Student: A tyrosine near the end of the target chain stands out at this site, with several binder side chains against its ring. The target is 5-hydroxyisourate hydrolase from Mycosphaerellales, and the design is a 64-residue minibinder.

Target: MADSPRPFITCHVLDTVAGKPGPGIAVHLRLLSPLPYPTNSSSEPYLWTAKTNSDGRVTGWEPSPPSSSSSSSPPSSSSAEPTELNAVVAQLKRELNEEEQMLFSLTFETEKYYGKGKTFWPEVELRFAAQRGEAHYHVPLLLGPWSYTTYRGS

Starting binder: MKIKMKLYISKDEEENVYSVLLVIEIEIGGRSYRIVFLFEYDDDDGDNEIKNLVIVIEEFEDDQ

Folding the sequences together gives this model.
């Protein structure tokens, strides 16, 4: 796990009022399109979850529901349906042409971080397009209770 | 009037990237402003290049 390649998508929350990182923030990553496999019964796209660490960063994702344990019975086709973010992305990159994009969203549970009534943002959702030719995307969030800024990082 | 500064520096040990967050709050003529600087260095290049520089300026109300 710690020796795995970095995730295709990472993010970093910085609390601009406190002047320090935003640790312990729950973050949800969704693949909105294209979908390589049928969506689950709730019509949710592929979903991964994480919490920001003590430095305010997400450097790893957990599939929701968890991989392998949720599909303990092997499929007869033996073609493993990937659930790990980088495996899903790798499969999409093999299937997409040079012009096609992957649409993702990141959702930050900002009200839980600040407290009820302490922020304008019940959550912050950032949608972005990723290109098959890119190895990695970093998405910083400069977060305040009444404003935020994001940009494509490096 | 009043000036407050907050500085936070961190290093992503896996990527060898430093992040420098500088927040300056200034009160002038009854108005409050926050200036946010984010600098990122890539320590692995050996060049100590600034990889990102972001500056955000916002007005805010005290007691929020």

How do they meet?

Tutor: That tyrosine is the target's Y151, touched by the binder's L38, N52 and V54. Binder strands also cover target L14, T16 and G19 to P21, and form hydrogen bonds to target D55, R57 and S147. All structures and binding effects here are computed, with none measured. Each variant is compared with the template, the best design so far.

Student: What happens with Y8F/V23A/V36W/N52D in the binder?

Tutor: It is far inferior by the score. No reliable pose emerges, so I can only reason from the old contacts. Y8F removes the hydroxyl suited to bonding with target D55, V23A and V36W reshape the packing around target T16, and N52D puts a charge beside target Y151. Any of these could contribute.

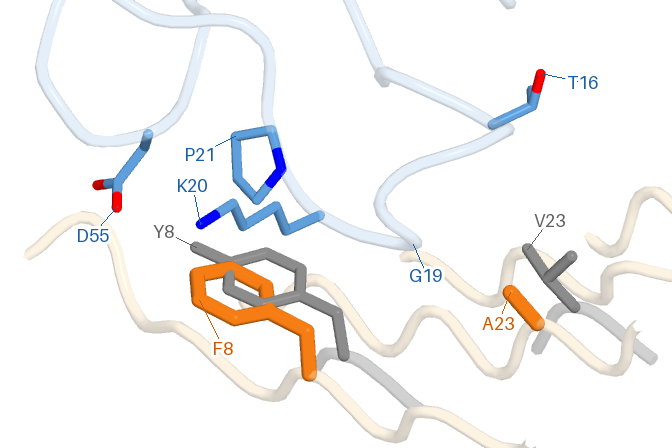
Y8F and V23A near target T16, K20, P21 and D55, with old side chains gray, new ones orange and target residues blue. The close-ups each come from a single predicted structure, whose polar contacts are dashed; some don't hold up in repeat predictions, and the text doesn't count them.

Student: And K6R/E15A/R34L/E58Q?

Tutor: The score is about level, so the template stays. Binder R6 keeps the lysine's hydrogen bond to the backbone of target V17 and adds one to A18. Binder L34 rests on target V17, and Q58 still bonds to target S147. E15A gives up a salt bridge with target R6. These changes may offset one another, or each may matter little.

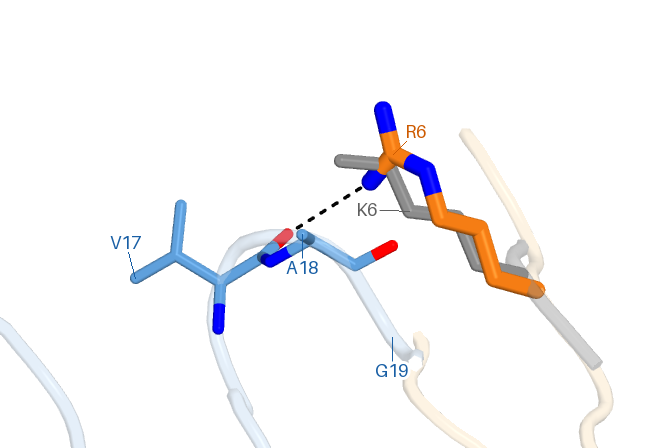
K6R beside target V17, A18 and G19.

Student: How does K6Y/S10M/R34G/Q64F fare?

Tutor: By the score it is far inferior, and its placement is uncertain. Methionine cannot reproduce the hydrogen bond from binder S10 to target D55, tyrosine lacks the flexible amine that reached the target's V17 backbone, and glycine may loosen the binder's strand. Q64F also alters a contact with target W146. The blame cannot be divided.

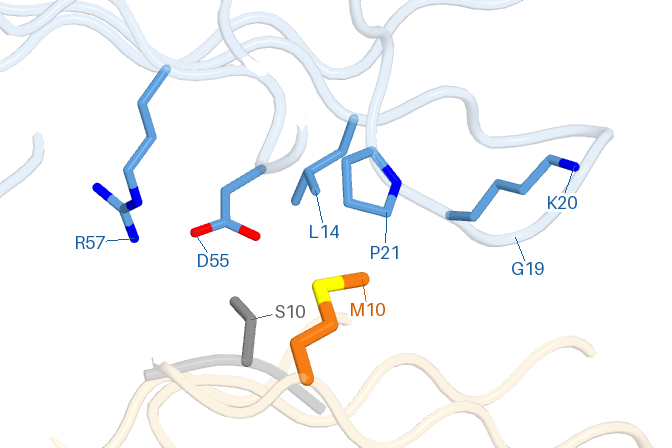
S10M near target D55 and R57.

Student: What about Y8R/S19T/N52W/V56A?

Tutor: This variant comes out far inferior, with no dependable complex. Binder Y8 loses the ring that lay on target K20 and P21, while S19T adds a branch where serine bonded to target R57. N52W brings bulk beside target Y151, and V56A shortens the side chain against T149. The cause isn't isolated.

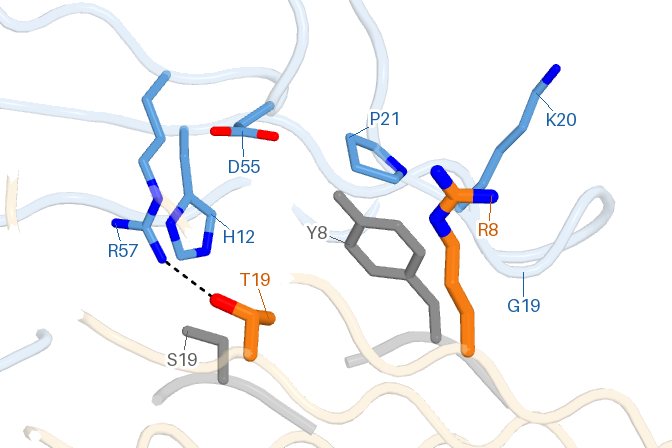
Y8R and S19T with target K20, P21, D55 and R57.

Student: Suppose the replacements are S10Y/R34T/N52H/V54F.

Tutor: The score rates that far inferior, and the pose is unresolved. Rings replace the binder's small S10, at target D55, and its N52 and V54, both at target Y151. Crowding is plausible, though R34T could also be responsible.

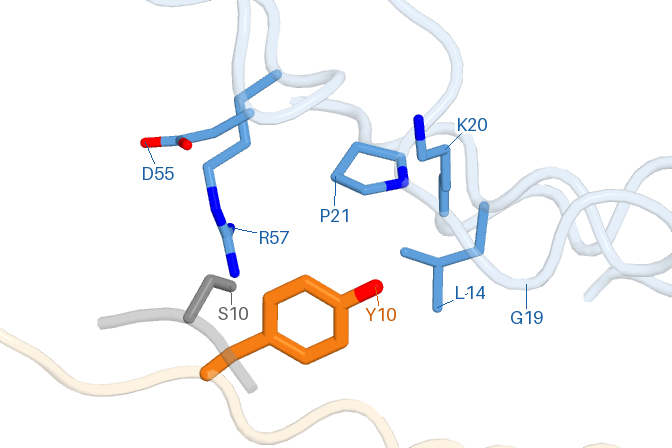
S10Y near target P21, D55 and R57.

Student: What does L21I do alone?

Tutor: It is inferior by the score. Binder L21, on the second strand, spans target L14, G19 and K20, whereas isoleucine reaches only L14. Binder V23 and L38 also lose contact with target T16 and L14, respectively. Branching nearer the backbone seems to fit this surface less well, despite the same greasy character.

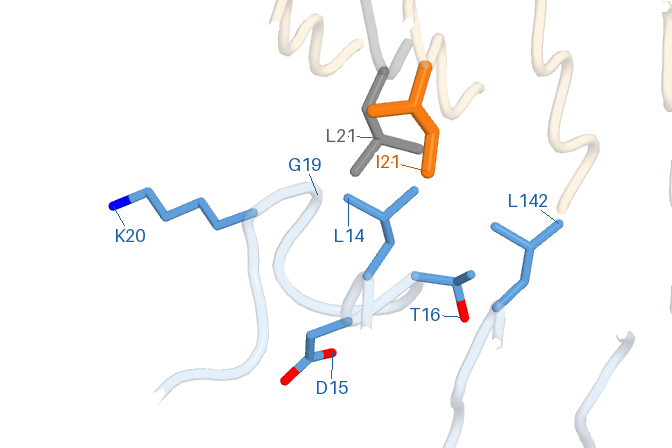
L21I among target L14, G19 and K20.

Student: And E58D?

Tutor: The shorter acid proves inferior. It still hydrogen-bonds to target S147 from the binder's fifth strand, while binder S19 loses target R57 and L21 loses target K20. Reduced reach may shift the binder, but those same losses came without penalty in the variant containing E58Q, so they don't settle the cause.

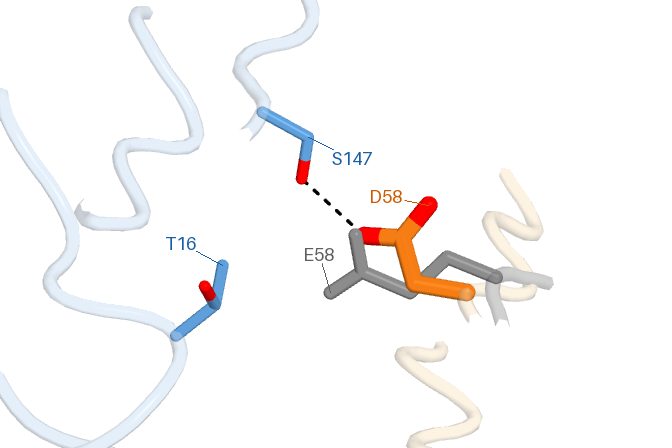
E58D with target T16 and S147.

Student: What comes of R34Y?

Tutor: A far inferior score, with no trustworthy pose. Binder R34, on the third strand, only grazes target T16 and V17, so its contacts don't explain the drop. A rigid ring may not fit there. R34 also changed in two earlier variants that lost their pose, and may have contributed.

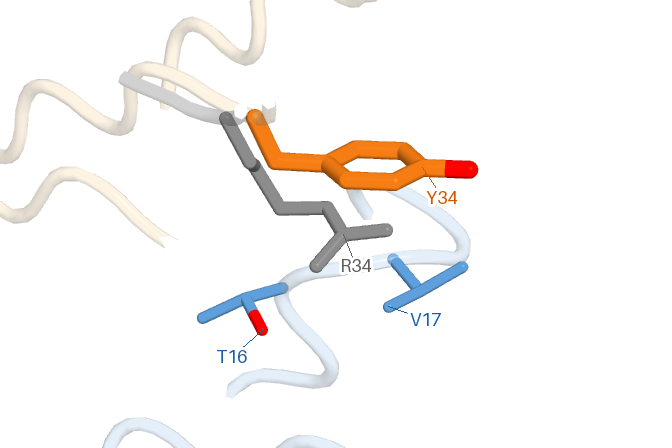
R34Y beside target T16 and V17.

Student: How about R34N?

Tutor: Asparagine is inferior too, though less severely. It brushes target T16 and V17 much as arginine does, and binder E40 even gains hydrogen bonds to target S154. The contacts offer no clear reason. Since leucine was tolerated alongside other replacements, a flexible aliphatic stretch may be what suits this position.

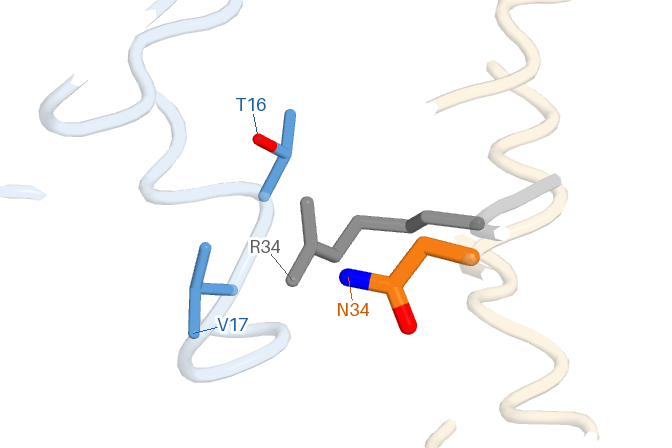
R34N beside target T16 and V17.

Student: What does L21Y give?

Tutor: By the score, an inferior design. The tyrosine hydrogen-bonds to target H12 and touches L14 and L142, but leaves G19 and K20. As with isoleucine, binder V23 and L38 lose their contacts with target T16 and L14. The new bond apparently doesn't repay the disturbed packing.

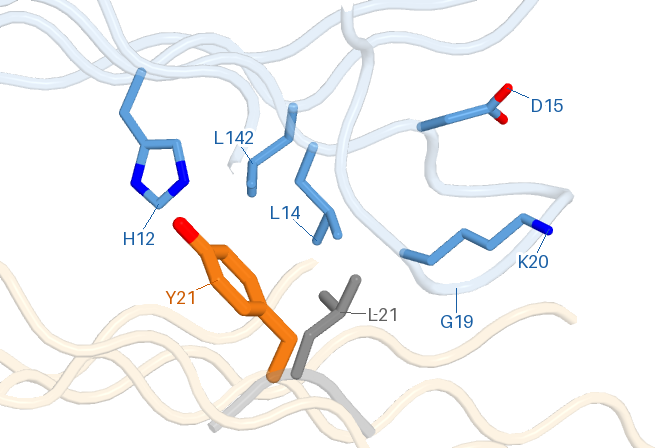
L21Y among target H12, L14, G19, K20 and L142.

Student: And E15Q, in the binder's loop?

Tutor: The score is essentially unchanged, and the replacement isn't kept. Glutamine gives up the salt bridge to target R6 and only skims R6, H136 and S154. That bridge seems to contribute little, as is common for charge pairs exposed to water.

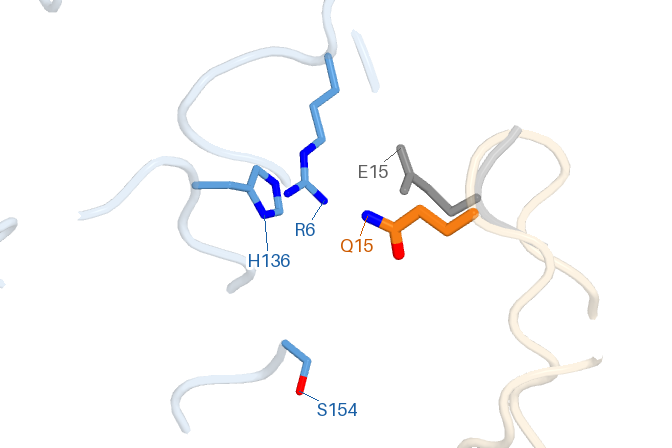
E15Q near target R6, H136 and S154.

Student: How does L21E turn out?

Tutor: Far inferior by the score, with no convincing pose. A carboxylate replaces the leucine that covered target L14, G19 and K20. Shielding a charge from water there is probably costly, even with a lysine nearby. Together, the three replacements suggest that this position needs both leucine's shape and its nonpolar character.

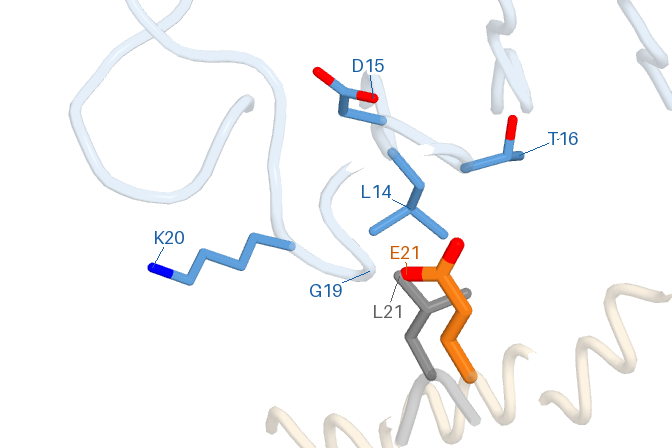
L21E near target L14, G19 and K20.

Student: What about V56R?

Tutor: It scores on a par with the template, which remains the starting design. Valine on the binder's fifth strand lies against target T149, whereas arginine hydrogen-bonds to both T149 and T16. Those threonines seem to accept either nonpolar contact or a polar partner, without a clear preference.

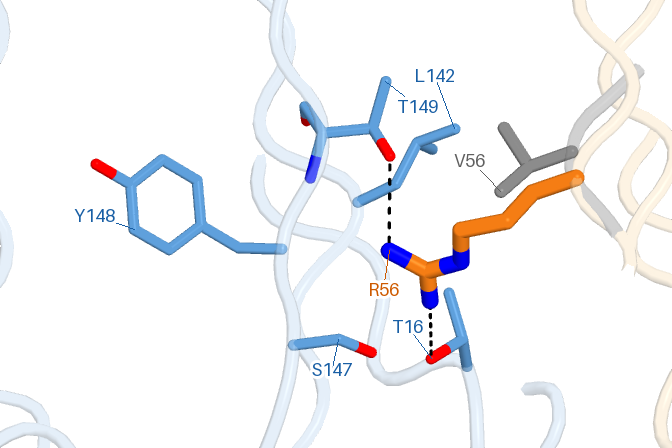
V56R with target T16 and T149.

Student: What is the effect of E14F?

Tutor: It is far superior by the score and becomes the template. Binder E14, in a loop, had no lasting contact with the target. Phenylalanine settles against target A2, R6, P7 and T59, and neighboring binder E13 gains a hydrogen bond to T59. Proline, the arginine's aliphatic stem and the threonine's methyl offer good surfaces for a ring. This added patch probably explains the gain, which comes even though binder S19 loses its bond to target R57.

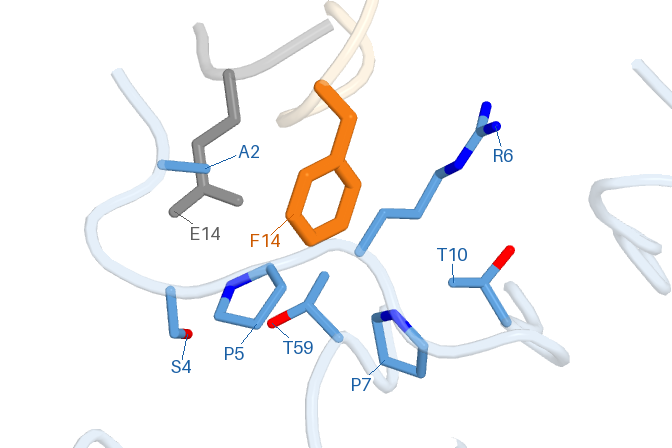
E14F against target A2, R6, P7 and T59.

Student: With F14 in place, what does E15R do?

Tutor: The score barely moves, so the template keeps E15. Arginine trades the salt bridge with target R6 for hydrogen bonds to target S154, including its backbone. Binder S19 regains target R57, while N52 loses target Y151. That even reversing the charge is tolerated again suggests the bridge is dispensable.

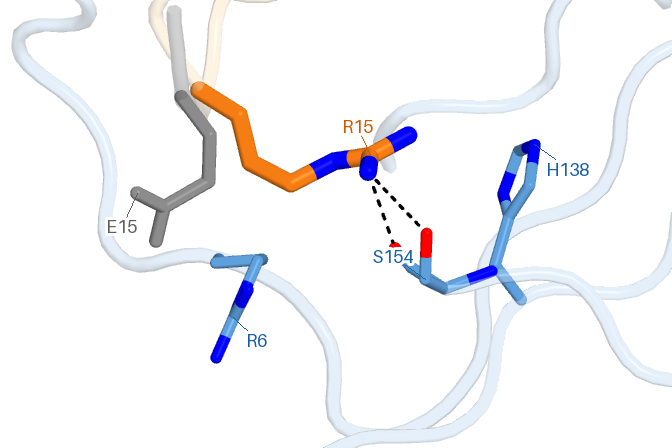
E15R near target R6, H138 and S154.

Student: And Y8W/E13P/E15R/L38M on that template?

Tutor: This one is superior by the score, and all four replacements are carried forward. Binder W8 covers target K20 and P21 and, like tyrosine, can donate a hydrogen bond to D55. Binder P13 lies against target R57 and T59, and may stiffen the loop holding F14. Binder M38 keeps target L14 and L142 but releases Y151. Binder R15 bonds to the target's S154 backbone, although it sits near the like charge of target R6. E15R alone was neutral, so the others probably matter, but none can be credited individually.

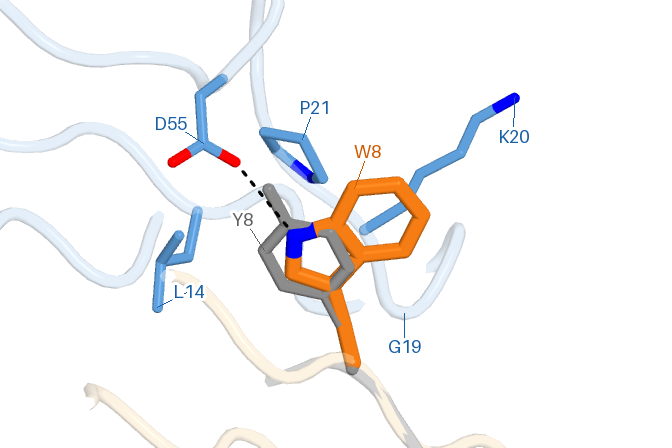
Y8W with target K20, P21 and D55.

Student: Which design is best overall?

Tutor: That last one, carrying Y8W/E13P/E14F/E15R/L38M. It is far superior to the start by the score, and its interface is predicted with confidence.

Final binder: MKIKMKLWISKDPFRNVYSVLLVIEIEIGGRSYRIVFMFEYDDDDGDNEIKNLVIVIEEFEDDQ

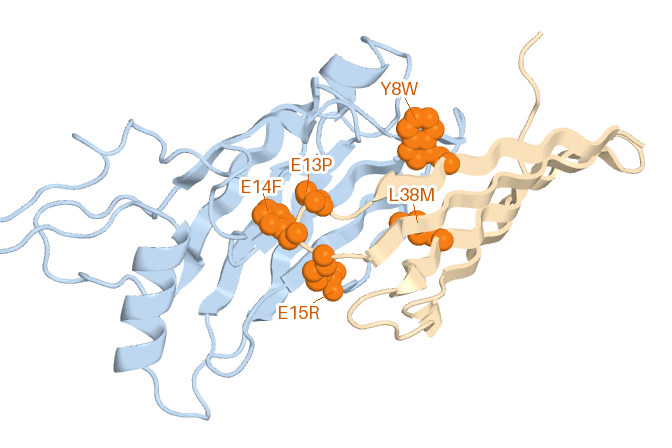
The final complex, with the target pale blue, the binder pale orange and side chains that differ from the start as orange spheres.

Student: So what does this target want from a binder?

Tutor: The predictions most clearly favor phenylalanine at binder position 14, against target R6, P7 and T59, and leucine at 21, over target L14, G19 and K20. At binder 8, the best designs have an aromatic hydrogen-bond donor serving target P21 and D55, and at 58, glutamate is preferred to aspartate for target S147.

The final model also has serines at binder 10 and 19 for target D55 and R57, nonpolar side chains at 36, 38 and 54 for target T16, L14 and Y151, and N52 for target S154, though these were never varied singly. Binder 15 tolerates either charge, and 56 accepts valine or arginine.

The predictions argue against isoleucine, tyrosine and especially glutamate at binder 21, and against tyrosine or asparagine at 34. Bulky replacements at binder 10, 36, 52 and 54 also deserve caution, although that evidence comes only from combined variants.